# Side-chain replacements in a nanobody against a YbaB/EbfC family protein

The nanobody covered a surface formed by a helix and neighbouring loops of its target, a YbaB/EbfC family nucleoid-associated protein from Streptosporangiaceae. All structures and binding effects described here were computed, and none was measured.

Target sequence: MATAHAESKDGWVSVEYNTAVGVQDLRLDPRAMRMDSAGLAATILALIRQAREQAEAEDRRRAEELLGTDNGLFADRQFIGDQLRHATGTLQQNLEQASATIDRIRALLRP

Starting nanobody: QVQLVESGGGLVQAGGSLRLSCAASGAIFSLNDMTWFRQAPGKEREFVAAVILSVGYTTYLPSVKGRFTISRDNAKNTVYLQMSSLKPEDTAVYYCGGDTGILLNWYDPPDYWGQGTQVTVSS

Backbone model:
């Protein structure tokens, strides 16, 4: 189970994410509290997303390393990687379609 | 290295509209936020608008809120500033900024700057 850390550029907000637990720590420097609440919430969400992606990528790397030490699992590692790339590509294709649809609607509603 | 290139500036009459573009390119593919600043002659640089790219959060200088809209192309590292109901006091060089980290203090300088694009609003 991998843990990852993400923080804002100034270091005032930091998040720790673990793939088994989820978010396991959130630290706010008092200076972060002078931002409006919506901006601070958006920053926290962005950092959680970063830390989660980092921790999940580390878990995939560790899984690949374990599979690489067993020749019988080498083909399975490639298959898993191919399924993840396919799923990611399908999601991006769906987002591209939604974005294009939104742009078309916006063009029709343009004042 | 990240390179930022602004475009879309020009001369426009008061009440008019312009759309500025900021394209990011270079060795660092992902930025975490992008900003627009402006500077009129003899004045300090002024924050105009920002977006946190991963979550789409936007914020604006109060005097432009409702007139300016920051947006991005979801598939590209390109950010736009749609300016409408332009006033002579909006006359300035507009700069695009970018950061590899998320910055809570928008008046601090970003990591990267473009060269700027001139916007002139005539009365």
């Amino acid at each position: 189970m991998a843990t990852a850390h993400a923080e804002s550029k100034d270091g005032w907000v930091s998040v720790e994410y673990n793939t088994a637990v989820g978010v396991q720590d959130l630290r706010l420097d008092p200076r972060a509290m002078r931002m409006d609440s919506a901006g601070l919430a958006a920053t926290i969400l962005a950092l959680i997303r970063q830390a989660r992606e980092q921790a999940e990528a580390e878990d995939r790397r560790r899984a690949e390393e374990l599979l690489g030490t067993d020749n019988g699992l080498f083909a399975d590692r490639q298959f898993i990687g191919d399924q993840l790339r396919h799923a990611t590509g399908t999601l991006q294709q769906n987002l591209e379609q939604a974005s294009a649809t939104i742009d078309r609607i916006r063009a029709l509603l343009r004042p | 290295q990240v390179q930022l290139v602004e475009s879309g500036g020009g001369l426009v009459q008061a009440g008019g509209s312009l759309r500025l573009s900021c394209a990011a390119s270079g060795a660092i593919f992902s930025l975490n936020d992008m900003t627009w600043f402006r500077q009129a002659p003899g004045k300090e640089r002024e924050f105009v608008a920002a977006v946190i790219l991963s979550v789409g959060y936007t914020t604006y200088l109060p005097s432009v809120k409702g007139r300016f809209t920051i947006s991005r192309d979801n598939a590209k590292n390109t950010v736009y500033l749609q300016m409408s109901s332009l006033k002579p006091e909006d006359t300035a060089v507009y700069y695009c900024g970018g950061d590899t980290g998320i910055l809570l203090n928008w008046y601090d300088p970003p990591d990267y700057w473009g060269q700027g694009t001139q916007v002139t609003v005539s009365s």

Numbering is sequential along each chain, and residues are the nanobody's unless assigned to the target. Initially, CDR2 lay against the target helix around A42 and A46, while CDR3 engaged the loop carrying target K9. Each design was built on and compared with the template, meaning the best design up to that point.

## 1. I52F and V55K

With I52F and V55K applied, binding was presumably reduced. In CDR2, I52 had rested on target A42, and V55 on target L45 and A46. The variant could not be placed reliably. A bulky ring and a charged chain may fit this small hydrophobic patch poorly.

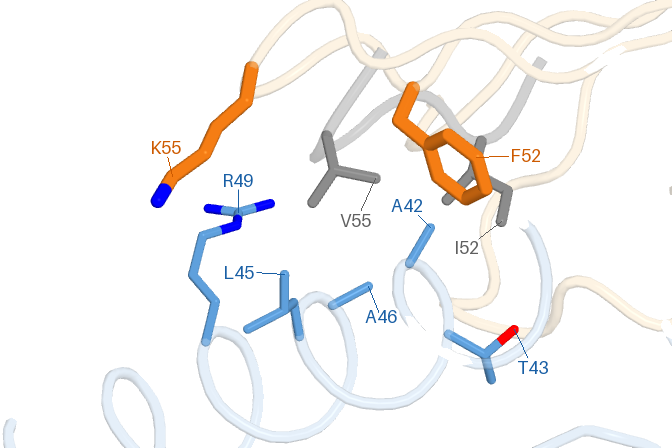
V55K and I52F near target A42, L45, A46 and R49, with old side chains gray, new ones orange and target residues blue. The close-ups each come from a single predicted structure, whose polar contacts are dashed; a bond that most other predictions lack is treated as absent in the text.

## 2. N32Y, Y57I and I102D

N32Y, Y57I and I102D together hurt predicted binding, and no dependable complex emerged. N32 had grazed target Q50, and Y57 had covered target A38, G39 and A42 while hydrogen-bonding to D36. I102 had contacted target T43 and L47, largely nonpolar surroundings that may disfavor aspartate.

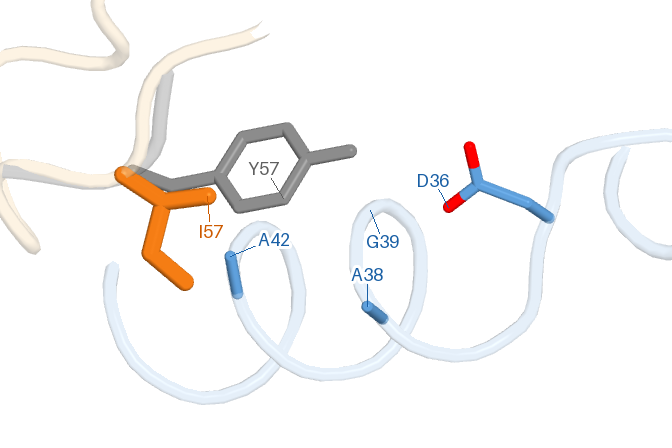
Y57I overlaid on the earlier design's pose, near target D36, A38, G39 and A42.

## 3. I52T, I102Y and L103V

The nanobody with I52T, I102Y and L103V should bind less avidly than the template. Its placement was uncertain. L103 had only brushed target K9 and D10, so disturbing the hydrophobic contacts of I52 or I102 seemed the likelier cause.

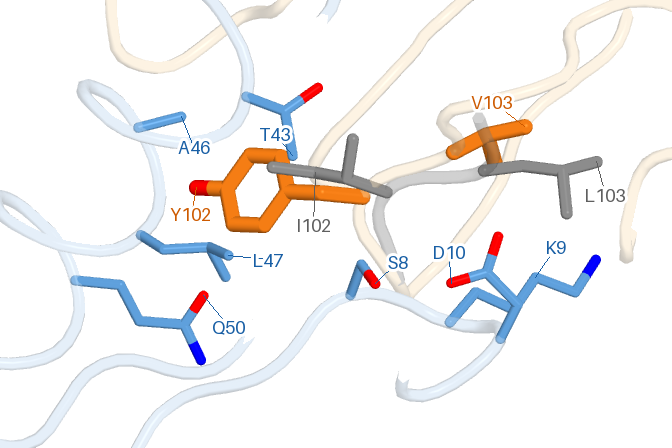
I102Y and L103V near target K9, D10, T43 and L47.

## 4. N32H

With N32H applied in CDR1, binding was presumably maintained. Histidine lay more fully against target Q50 than asparagine had, and L104 gained contact with target W12. Neither brought a clear benefit, and the template was unchanged.

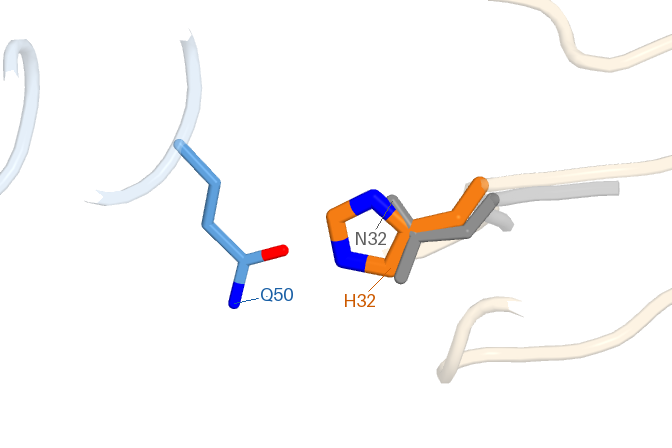
N32H beside target Q50.

## 5. F29S

F29S neither helped nor hurt predicted binding and was not retained. Neither side chain at this CDR1 position touched the target consistently, which probably explained the tolerance. L104 again gained contact with target W12.

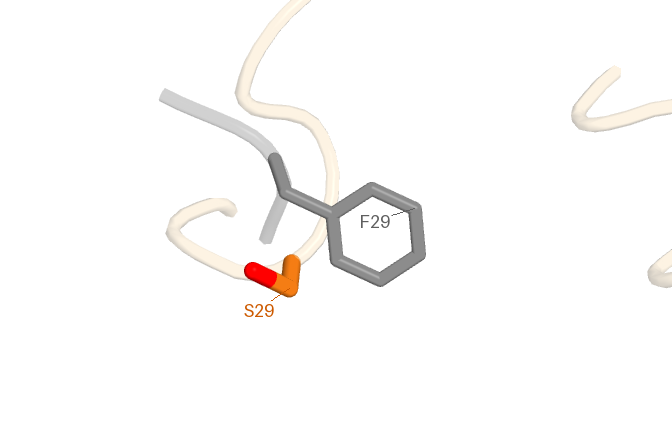
F29S, with no target residue close enough to be drawn.

## 6. S54R, L104E and D108R

The nanobody with S54R, L104E and D108R should bind more avidly, and it became the template. R54 kept serine's backbone hydrogen bond to target R49, extended along target A46, R49 and Q50, and formed a salt bridge with E53. R108 paired with target D10, whereas D108 had lacked a stable contact.

L104 had touched target V13, A32, M35 and T43. E104 instead hydrogen-bonded to target S8 and the backbone of D10 and W12, while still touching M35. These bonds may have offset the nearby like charge of target D10, although no replacement could be credited alone.

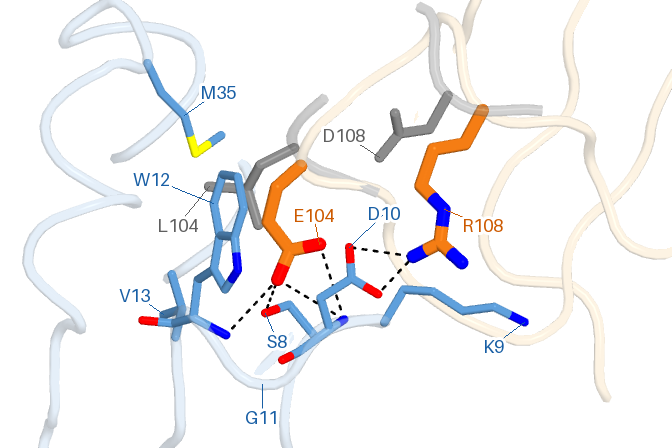
L104E and D108R near target S8, K9, D10, W12 and M35.

## 7. Y57H and I102V

With Y57H and I102V applied, binding was presumably much reduced, and no reliable arrangement was found. Y57 had covered target A38, G39 and A42, and I102 had met target T43, A46 and L47. Smaller side chains may have covered the helix less well.

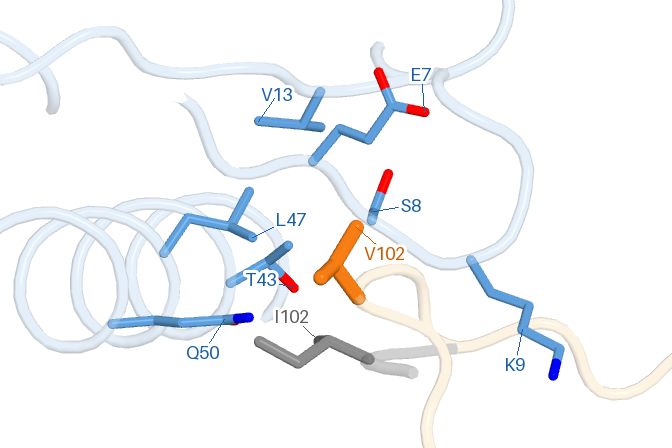
I102V overlaid on the earlier design's pose, near target K9, T43 and L47.

## 8. I102V, E104P and R108Y

I102V, E104P and R108Y hurt predicted binding. V102 preserved isoleucine's contacts, including the main-chain hydrogen bond with target K9, which cast suspicion on Y57H in design 7. P104 stayed near the target loop but made none of glutamate's hydrogen bonds, and Y108 lost the salt bridge to target D10. These polar losses probably accounted for the decline.

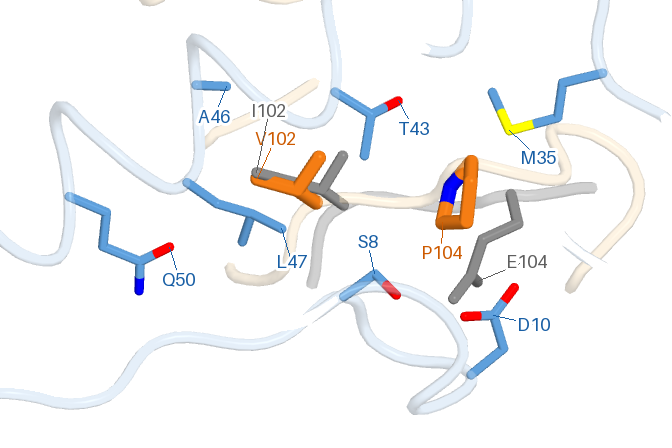
E104P and I102V near target S8, D10, M35, T43 and L47.

## 9. D99S, G101I and D111T

The nanobody with D99S, G101I and D111T should bind far less avidly than the template. It had no dependable placement. D99 and D111 had both formed salt bridges with target K9, which G101 only skimmed. Removing both carboxylates plausibly left that lysine without charged partners.

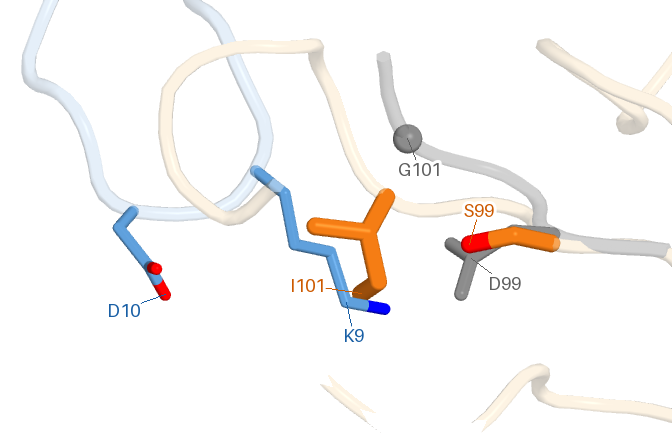
D99S and G101I overlaid on the earlier design's pose, near target K9 and D10.

## 10. G101Q and L103T

With G101Q and L103T applied, binding was presumably enhanced, and this design became the template. Unlike glycine, Q101 lay along target K9 and hydrogen-bonded to the backbone of target E7. T103 touched target K9 as leucine had, while D99 lost its close packing there. The new hydrogen bond was a plausible, though not isolated, source of the gain.

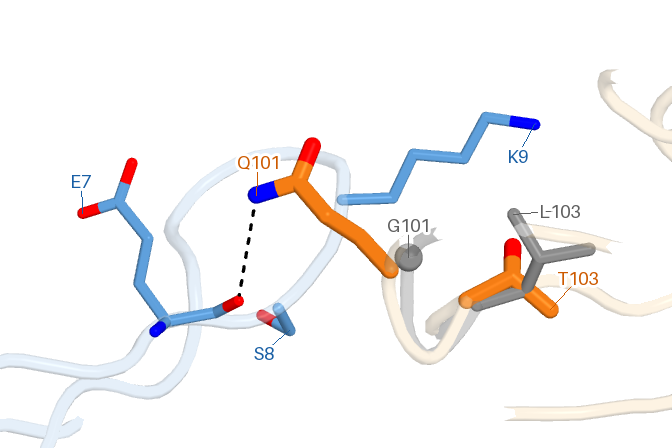
G101Q and L103T near target E7, S8 and K9.

## 11. T103V

T103V hurt predicted binding. Valine made only marginal contact with target K9, and Q101 lost its bond to target E7, although R108 drew closer to target D10. Because valine resembles threonine in shape, the hydroxyl may have helped to position this part of CDR3.

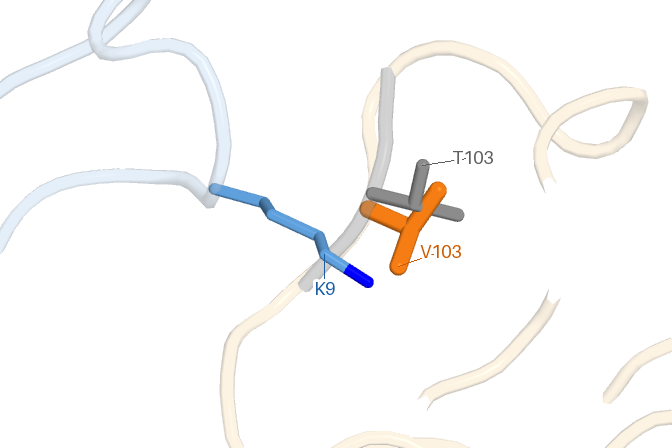
T103V beside target K9.

## 12. N32R, Y57I and P109Q

The nanobody with N32R, Y57I and P109Q should bind far less avidly than the template. Its position on the target was unresolved. N32 had grazed target Q50, and the P109 backbone had hydrogen-bonded to target K9. Losing proline's rigidity or the Y57 ring over the helix could each have contributed.

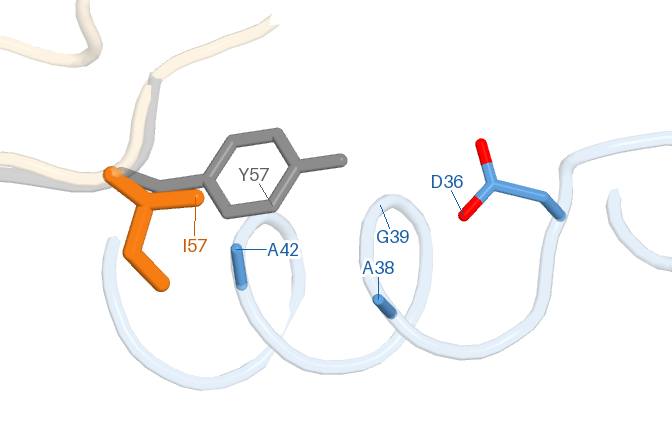
Y57I overlaid on the earlier design's pose, near target D36, A38, G39 and A42.

## 13. Y57R and I102L

With Y57R and I102L applied, binding was presumably much reduced, and no trustworthy complex was obtained. Leucine retained the hydrophobicity that I102 had presented to target T43, A46 and L47. Arginine was the more drastic change, perhaps ill suited to the flat surface at target A38, G39 and A42.

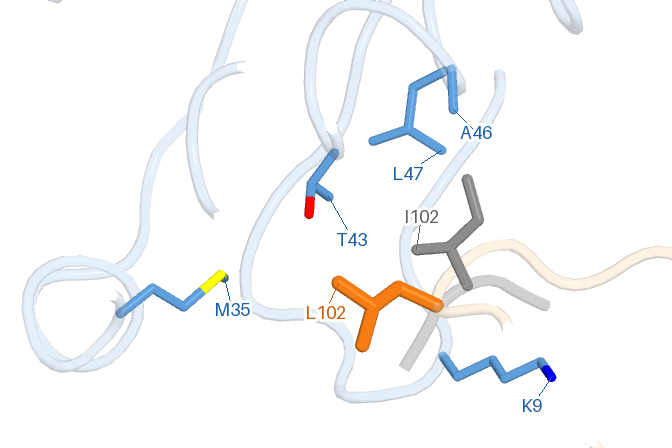
I102L near target K9, M35, T43, A46 and L47.

## 14. N32Q

N32Q greatly helped predicted binding and entered the template. The longer amide settled against target Q50, which asparagine had only grazed. D99 and E104 gained close contact with target K9, while I102 left target A46 and L47, and R54 lay less closely against target E53. A small shift of the whole interface may have mattered, but the contacts did not explain the size of the gain, since histidine had also reached target Q50.

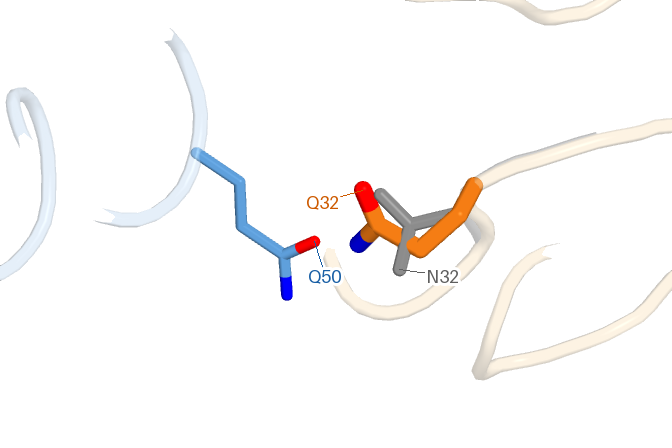
N32Q beside target Q50.

## 15. E104L and D111N

The nanobody with E104L and D111N should bind far less avidly than the template. E104 had hydrogen-bonded to target S8 and the backbone from K9 to W12. Leucine made only a main-chain bond to target D10, alongside contacts with target W12, M35 and T43. N111 lost the salt bridge to target K9, and R108 lost its own to D10. Hydrophobic contact apparently could not replace this polar network.

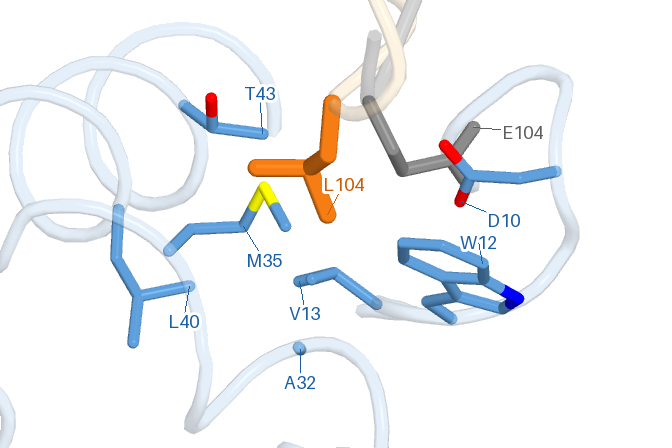
E104L near target D10, W12, M35 and T43.

## 16. Q32H, R54Y and V55E

With Q32H, R54Y and V55E applied, binding was presumably much reduced. H32 still met target Q50. Y54 touched only target R49, losing arginine's backbone hydrogen bond and its salt bridge to target E53. E55 gained a salt bridge with target R49 but gave up valine's contact with A42. The new ion pair evidently did not compensate for the combined losses.

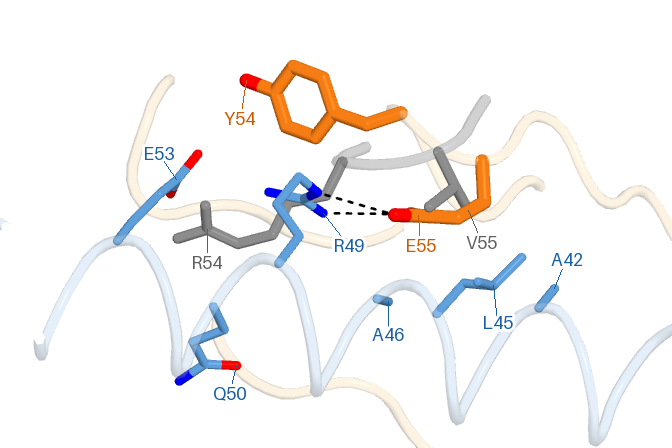
V55E and R54Y near target A42, A46, R49, Q50 and E53.

## Final design and preferences of the target

Design 14 was the best overall, with a confidently modelled interface and far stronger predicted binding than the starting nanobody. It carried N32Q, S54R, G101Q, L103T, L104E and D108R.

Final sequence: QVQLVESGGGLVQAGGSLRLSCAASGAIFSLQDMTWFRQAPGKEREFVAAVILRVGYTTYLPSVKGRFTISRDNAKNTVYLQMSSLKPEDTAVYYCGGDTQITENWYRPPDYWGQGTQVTVSS

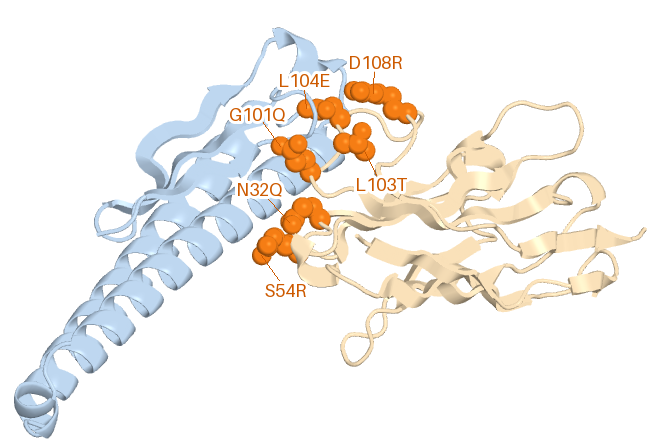
The final complex, with the target pale blue, the nanobody pale orange and side chains differing from the start as orange spheres.

At the target loop, the predictions favored polar complementarity: D99 and D111 around target K9, R108 opposite target D10, and E104 and Q101 bonding to exposed target backbone. Threonine was preferred to valine at 103, beside the main-chain bond from I102 to target K9.

Along the target helix, they favored hydrophobic I52 and V55 and aromatic Y57 over the small residues from A38 to A46, with R54 reaching target E53 and Q32 meeting target Q50.

The predictions argued against replacing Y57, adding bulk or charge at 52 and 55, or removing the carboxylates at 99, 104 and 111. Those changes were tested only in combination, so the clearest single-position preferences were glutamine at 32 and threonine at 103.